The target is DNA polymerase III subunit chi from Sphingomonadaceae.

Target sequence: MARVDFYHLTRDPAPLVLARLAERVLTSGDRLLVVSGERAISETVDAALWAAIPESFLAHMPAGSPLAEQVHEPVILADNLELVGPSAPSIVALADGQWRDEALGFARTLFLFDGSRIDEARAAWRSLSKREGISCHYWKQDDAGRWKEGP

Starting nanobody, numbered sequentially along the chain: QVQLVESGGGLVQAGGSLRLSCAASGNLSNINAVGWYRQTPGSQRELVATIEDANVFGAGNTNYVDSVKGRFTISGDNAKNTVYLQMSSLKPEDTAVYYCNLEKEDEEYGFFTNYWGQGTQVTVSS

Predicted starting complex, target first:
């Protein structure tokens, strides 16, 4: 029932990639929870969302806003996965390279990581890809910057 | 591309023994691990035992779930590309479908592809 997309960041940084993923999520009529334990990453993501989706600046609140005030926004920026209830998005992005098992409560997880977190990402993949009810997909950019699905 | 055929399951009394076999064929390059998992109805597959690194059909690093340590032994046979699970002192809670898993590493991406057998039933009666 859950889908996990592993976005291996070898070319573009997490805020840029996330802004593009958020555009696709919103265009599909879905909502997105973005999780980072690092405030600097959240602030950079906030700036990238404003730059990439100017028509949607009403669609999210500034980084650091209280979670309770964001529950109806199309994009929610948070430092944890404790958002619950009918207002919770079905899609979560883990923007800081830290895997969190609580993400499996969402229909889809976008797990963004770079080479500094590759060993942890490989360990998460090994565990998740053997679980029933979880489909795992690996994505990496080619030399032209296009996202290609791996094995 | 890779085929796994399990055998050796069946009905056995508590305290008894069984030996499971998993014969691998096809493209066996870049294997990272082979092992056994088990599943009861309504539960996730559970790791039982693995052989990792080096030559997985020979002398590799073995790992076991705590509930089977001292009772189960995983081993391999290079000549037959086969992995075994020797199960001893079987308990009713060992009743499950046992699946063979083969994990290949993708050289380009460094992530893993899983291959599974169809499973073999082990039933331990009291």
């Amino acid at each position: 029932m859950a889908r996990v997309d592993f976005y291996h960041l070898t070319r573009d940084p997490a805020p840029l990639v996330l802004a593009r993923l958020a555009e696709r999520v919103l265009t599909s009529g879905d909502r997105l929870l973005v999780v980072s334990g690092e405030r600097a990453i959240s602030e950079t993501v906030d700036a990238a969302l404003w730059a990439a989706i100017p028509e949607s600046f009403l669609a999210h609140m500034p980084a650091g806003s209280p979670l309770a005030e964001q529950v109806h926004e199309p994009v929610i920026l948070a430092d944890n996965l404790e958002l619950v209830g009918p207002s919770a998005p079905s899609i979560v992005a883990l923007a800081d390279g830290q895997w969190r098992d609580e993400a499996l409560g969402f229909a889809r997880t976008l797990f963004l990581f770079d080479g500094s977190r590759i060993d942890e990402a490989r360990a998460a993949w090994r565990s998740l890809s053997k679980r029933e009810g979880i489909s795992c997909h690996y994505w990496k950019q080619d030399d032209a910057g296009r996202w290609k699905e791996g094995p | 591309q890779v085929q796994l055929v399990e055998s050796g399951g069946g009905l056995v009394q508590a305290g008894g023994s069984l030996r499971l076999s998993c014969a691998a064929s096809g493209n066996l390059s870049n294997i990272n691990a082979v092992g056994w998992y088990r599943q009861t109805p309504g539960s996730q597959r559970e790791l039982v035992a693995t052989i990792e690194d080096a030559n997985v059909f020979g002398a590799g690093n073995t790992n076991y779930v705590d509930s089977v340590k001292g009772r189960f032994t995983i081993s391999g046979d290079n000549a037959k590309n086969t992995v075994y699970l020797q199960m001893s002192s079987l308990k009713p809670e060992d009743t499950a479908v046992y699946y063979c898993n083969l994990e290949k590493e993708d050289e380009e991406y460094g992530f893993f592809t899983n291959y599974w057998g169809q499973g073999t039933q082990v039933t331990v009666s009291s």

All structures and changes in binding described here are computed predictions, and none has been confirmed by measurement.

## Design 1: Lys104 and Asn114

Q: What do K104R and N114D do in the nanobody's CDR3 loop?

A: The pair comes out ahead of the starting design in the prediction and becomes the reference for later comparisons. Asn114 hydrogen-bonds to target Ser129 and Lys130. Asp114 keeps the serine bond and forms a salt bridge with the lysine. That charge pairing is the likely gain, since position 104 has no steady contact either way, but the replacements are not tested separately.

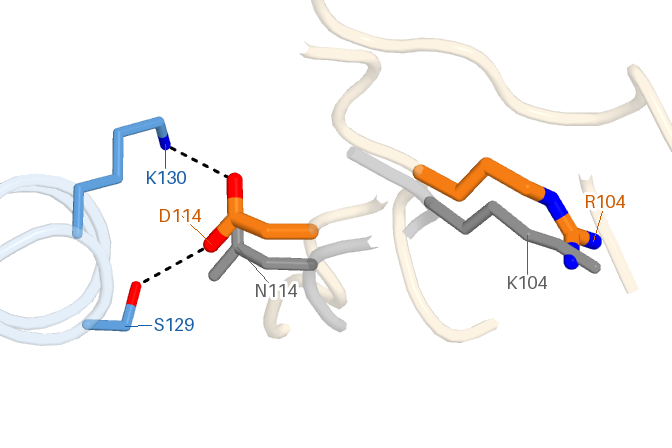
N114D and K104R with target Ser129 and Lys130, showing old side chains in gray, new ones in orange and target residues in blue. Throughout, dashed lines are the polar contacts of just the one model drawn; the description keeps to bonds found in a majority of the models.

## Design 2: Glu52, Asn101 and Gly110

Q: How does the binder fare with E52D, N101S and G110R?

A: Predicted binding is far weaker, and the complex cannot be modelled reliably. In the reference, binder Glu52 pairs with target Arg126, Asn101 grazes target Lys130, and the Gly110 backbone hydrogen-bonds to target Arg122. A new arginine beside Arg122 could be repelled, though any of the replacements may contribute.

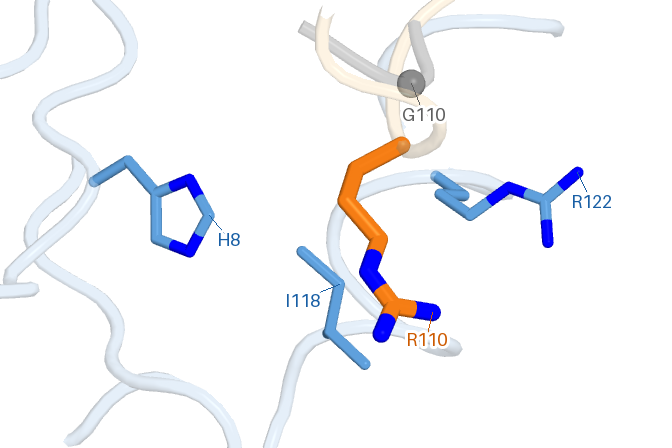
G110R with target His8, Ile118 and Arg122.

## Design 3: Glu103

Q: What happens with E103Y in CDR3?

A: It falls far behind in the prediction, with no dependable binding position. Binder Glu103 forms salt bridges with target Arg126 and Lys130. Tyrosine is bulkier and neutral, so it probably cannot serve this positively charged patch.

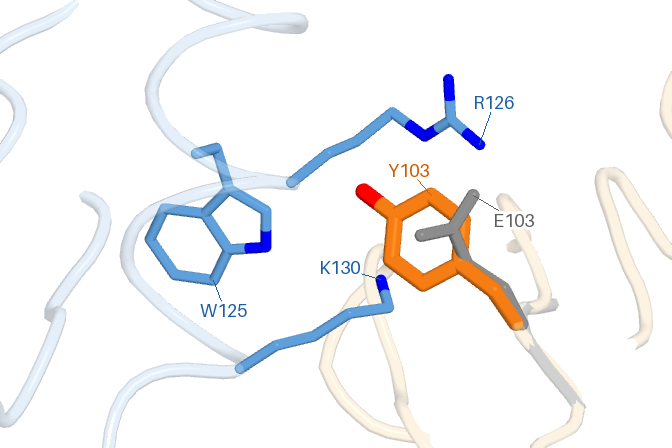
E103Y laid onto the reference's pose, with target Trp125, Arg126 and Lys130.

## Design 4: Gly110 and Phe112

Q: How do G110D and F112Y compare with the reference?

A: Together they are inferior by the score. Binder Asp110 keeps the backbone bond to target Arg122. Tyr112, like phenylalanine, rests against target Arg122, Trp125 and Arg126, and it adds a hydrogen bond to Arg122. Backbone bonds also appear to target Tyr138 and Lys140, so the contacts do not explain the decline.

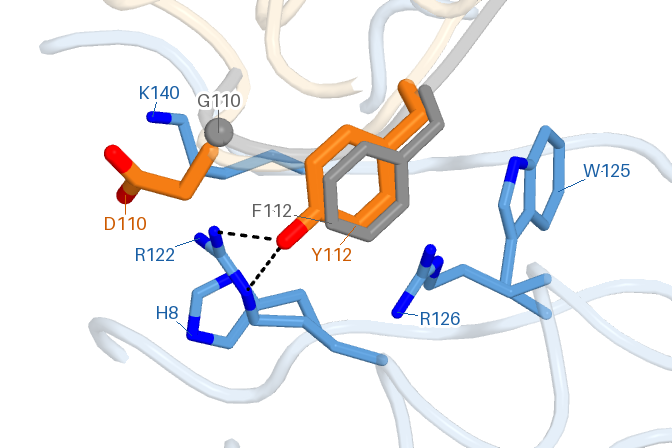
F112Y and G110D with target Arg122, Trp125 and Arg126.

## Design 5: Phe111

Q: What is the effect of F111S?

A: Predicted binding weakens sharply, and no credible complex emerges. Binder Phe111 nestles among target Phe6, Phe113, Ile118, Ala121, Arg122, Trp125 and Tyr138. A small, polar serine would presumably leave this largely hydrophobic pocket empty.

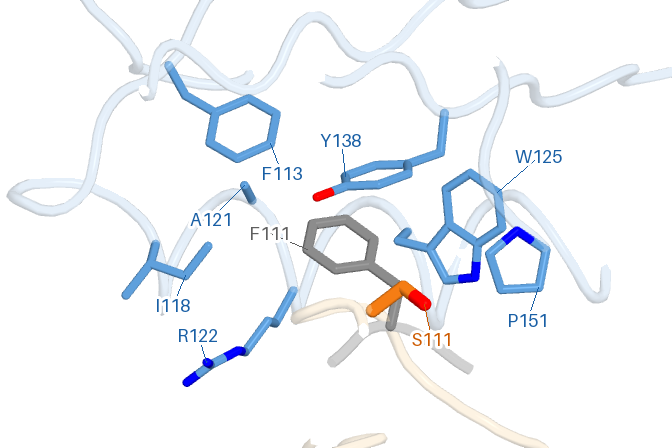
F111S with target Phe113, Ile118, Trp125 and Tyr138.

## Design 6: Asp106

Q: Does D106G make a difference?

A: It comes out about level in the prediction and is not kept. Binder Asp106 only brushes target Pro151, and glycine has no lasting contact. Nearby, the loop trades contacts with target Pro151 and Arg122 for others with Lys140 and Lys148. The aspartate seems to contribute little.

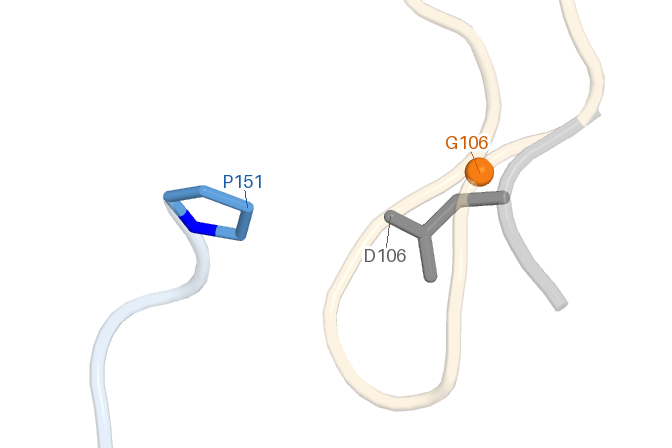
D106G with target Pro151.

## Design 7: Glu52

Q: What does E52D do alone in CDR2?

A: Predicted binding is weaker. Both glutamate and aspartate form a salt bridge with target Arg126, so the contacts offer no clear cause. The shorter side chain may reach its partner with poorer geometry.

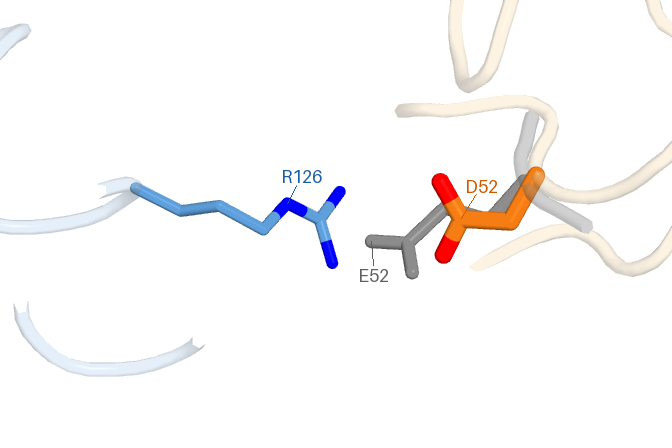
E52D with target Arg126.

## Design 8: Glu105, Tyr109 and Asp114

Q: What follows from E105Q, Y109F and D114V?

A: The design is far inferior by the score, and its placement is uncertain. Binder Glu105 and Asp114 lose the charges that pair with target Arg122 and Lys130, a plausible cause. Tyr109, which lies against target Tyr138, Lys140, Gly150 and Pro151, loses only its hydroxyl, but the effects cannot be separated.

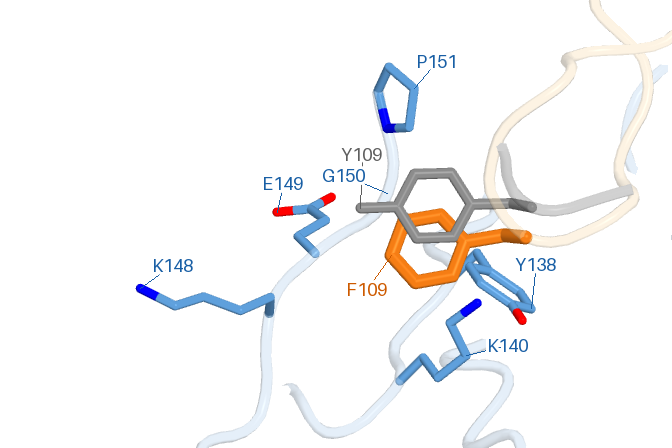
Y109F laid onto the reference's pose, with target Tyr138, Lys140, Gly150 and Pro151.

## Design 9: Phe111

Q: What is the effect of F111W?

A: Predicted binding is stronger, and this becomes the reference. Binder Trp111 keeps phenylalanine's contacts with target Phe113, Ile118, Ala121, Arg122, Trp125 and Tyr138, while exchanging Phe6 for Pro151. Binder Asn101 also settles against target Lys130. The larger ring system probably fills the pocket more fully, which fits serine's poor showing here.

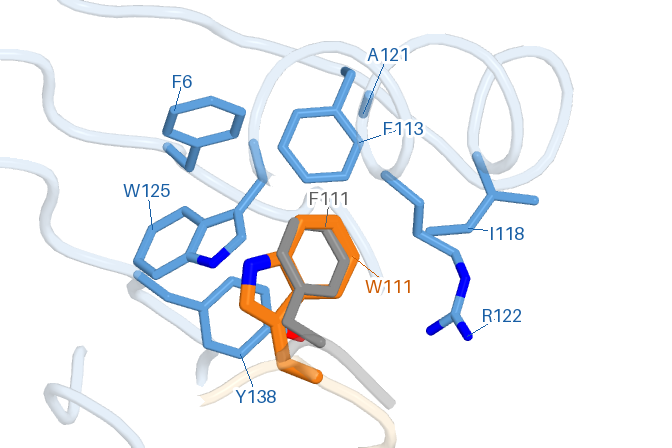
F111W with target Phe6, Phe113, Ile118, Trp125 and Tyr138.

## Design 10: Ala54, Tyr109 and Gly110

Q: How does the binder fare with A54K, Y109F and G110D?

A: The combination is superior by the score, and all three replacements enter the reference. Binder Phe109 keeps tyrosine's contacts with target Tyr138, Gly150 and Pro151 and adds Lys148 and Glu149. Asp110 retains the backbone bond to target Arg122, whose charge may suit an acidic neighbor. Position 54 in CDR2 has no steady contact before or after, and binder Asn101 and Asp114 stop resting against target Lys130.

No single replacement can take the credit. Y109F and G110D each appeared earlier in combinations that fell behind, so a group's result need not hold for each member.

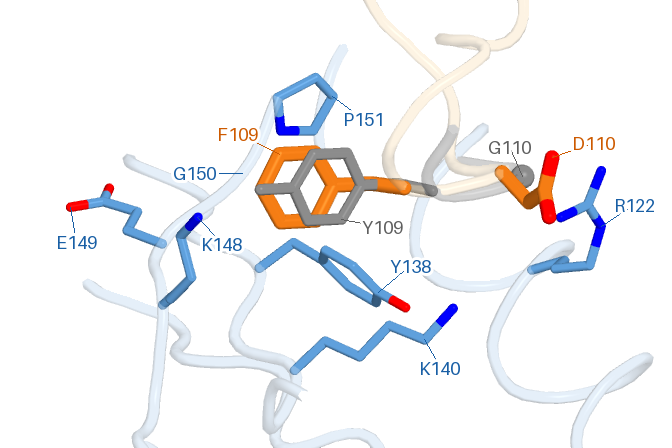
Y109F and G110D with target Arg122, Tyr138, Lys148, Glu149 and Pro151.

## Design 11: Phe109, Trp111 and Phe112

Q: What happens with F109W, W111L and F112D?

A: The design lands far behind in the prediction, without a trustworthy pose. Leucine offers the target's pocket less surface than Trp111, and aspartate removes the ring lying against target Trp125. Tryptophan at 109 might also crowd target Tyr138 and Pro151. Any of these could be responsible.

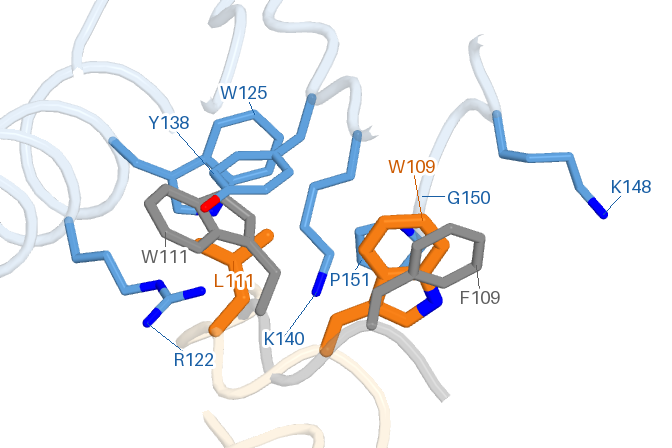
F109W and W111L with target Trp125, Tyr138, Lys148 and Pro151.

## Design 12: Trp111 and Phe112

Q: What do W111S and F112Y do together?

A: Predicted binding is much weaker, and the nanobody cannot be placed with confidence. Serine at 111 was enough to cause such a drop in design 5, so an emptied pocket is the likely reason. The role of the added hydroxyl at 112 remains unclear.

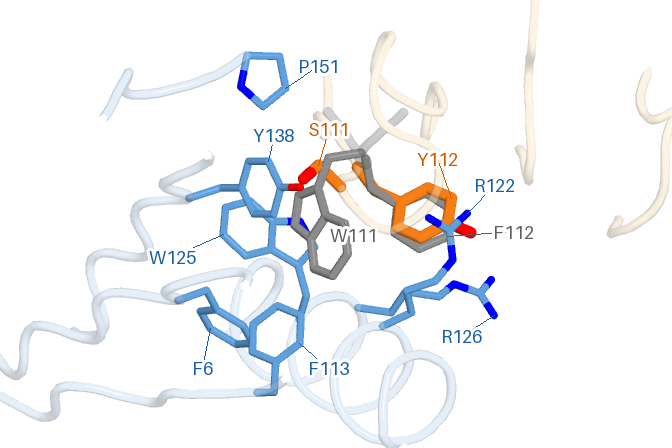
W111S and F112Y laid onto the reference's pose, with target Phe113, Arg122, Trp125 and Arg126.

## Design 13: Phe109, Trp111 and Phe112

Q: How do F109Y, W111G and F112W compare with the reference?

A: By the score they are far inferior, again with no reliable complex. Tyr109 restores a residue present in earlier references, while Gly111 leaves no side chain for the target's pocket. A larger ring next door at 112 apparently does not compensate.

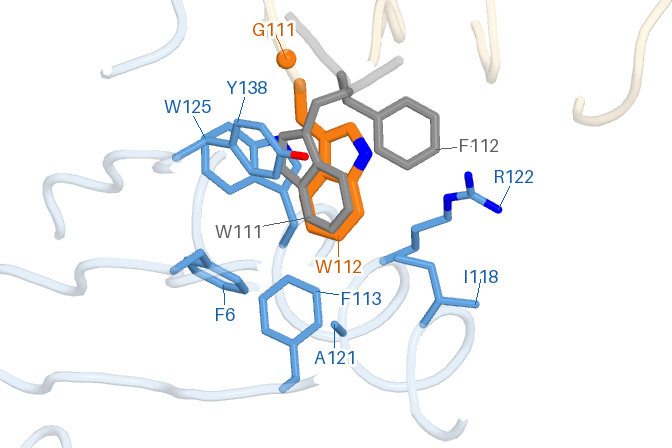
F112W and W111G with target Phe113, Ile118, Trp125 and Tyr138.

## Design 14: Phe112

Q: What does F112V do alone?

A: It comes out behind in the prediction. Binder Val112 still touches target Trp125 and Arg126 and makes a backbone hydrogen bond to Trp125, but it loses Arg122. Valine is probably too short to cover the helix surface that phenylalanine spans.

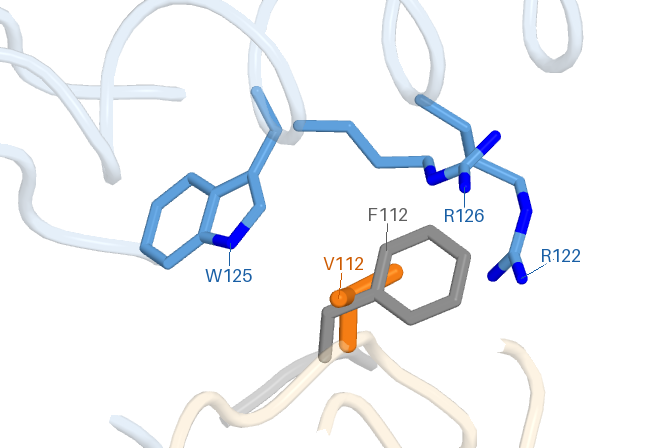
F112V with target Arg122, Trp125 and Arg126.

## Design 15: Asp106, Asp110 and Phe112

Q: What follows from D106F, D110S and F112V?

A: Predicted binding is far weaker, and the pose is unresolved. F112V alone costs less, so the other replacements seem to add to the damage. Phe106 puts bulk where aspartate touched target Pro151, and Ser110 removes a negative charge near target Arg122.

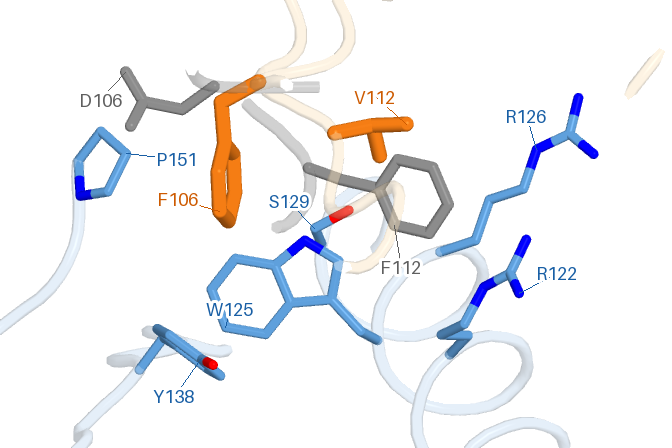
F112V and D106F with target Arg122, Trp125, Arg126 and Pro151.

## Design 16: Asn32 and Glu103

Q: What happens with N32D in CDR1 and E103Q in CDR3?

A: The pair comes out far behind in the prediction. Binder Asp32 turns a glancing contact with target Arg126 into a salt bridge, but Gln103 loses the bridges to Arg126 and Lys130 and merely skims the helix. Framework Gln39 and Gln44 also lose their hydrogen bonds to target Glu132. Since glutamine is close to glutamate in size, this result and E103Y together suggest that position 103 needs its charge.

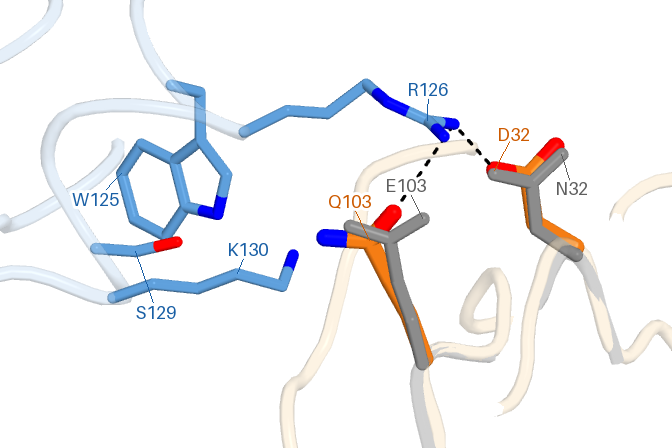
E103Q and N32D with target Trp125, Arg126, Ser129 and Lys130.

## What the predictions favor

The best overall is design 10, carrying A54K, K104R, Y109F, G110D, F111W and N114D. Its predicted binding is far stronger than the starting nanobody's, and its interface is modelled with confidence.

Final sequence: QVQLVESGGGLVQAGGSLRLSCAASGNLSNINAVGWYRQTPGSQRELVATIEDKNVFGAGNTNYVDSVKGRFTISGDNAKNTVYLQMSSLKPEDTAVYYCNLEREDEEFDWFTDYWGQGTQVTVSS

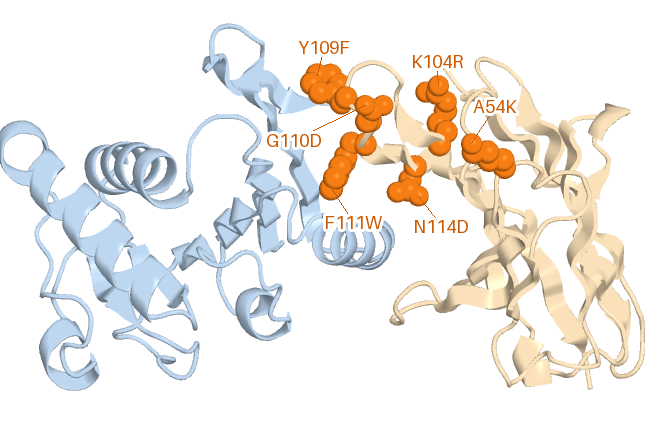
The whole final complex, with the target in pale blue, the binder in pale orange and side chains that differ from the start as orange spheres.

The predictions favor a large aromatic at binder position 111, with tryptophan the best tried, in the pocket lined by target Phe113, Ile118, Trp125 and Tyr138. Phenylalanines flank it: 112 against the target helix, and 109 against target Tyr138 and the chain's end, where tyrosine also fits.

Around this core, they favor acids facing the helix's positive charges: binder Glu52 and Glu103 for target Arg126, Glu105 for Arg122, and Glu103 and Asp114 for Lys130. Framework Tyr37 and Trp116 rest against target Lys130, while Gln39, Gln44 and Arg45 engage target Glu132.

The changes to avoid, by these predictions, are shrinking binder residue 111 or 112, shortening Glu52 and neutralizing Glu103. Arginine at 110 is also suspect, though it was tried only in combination.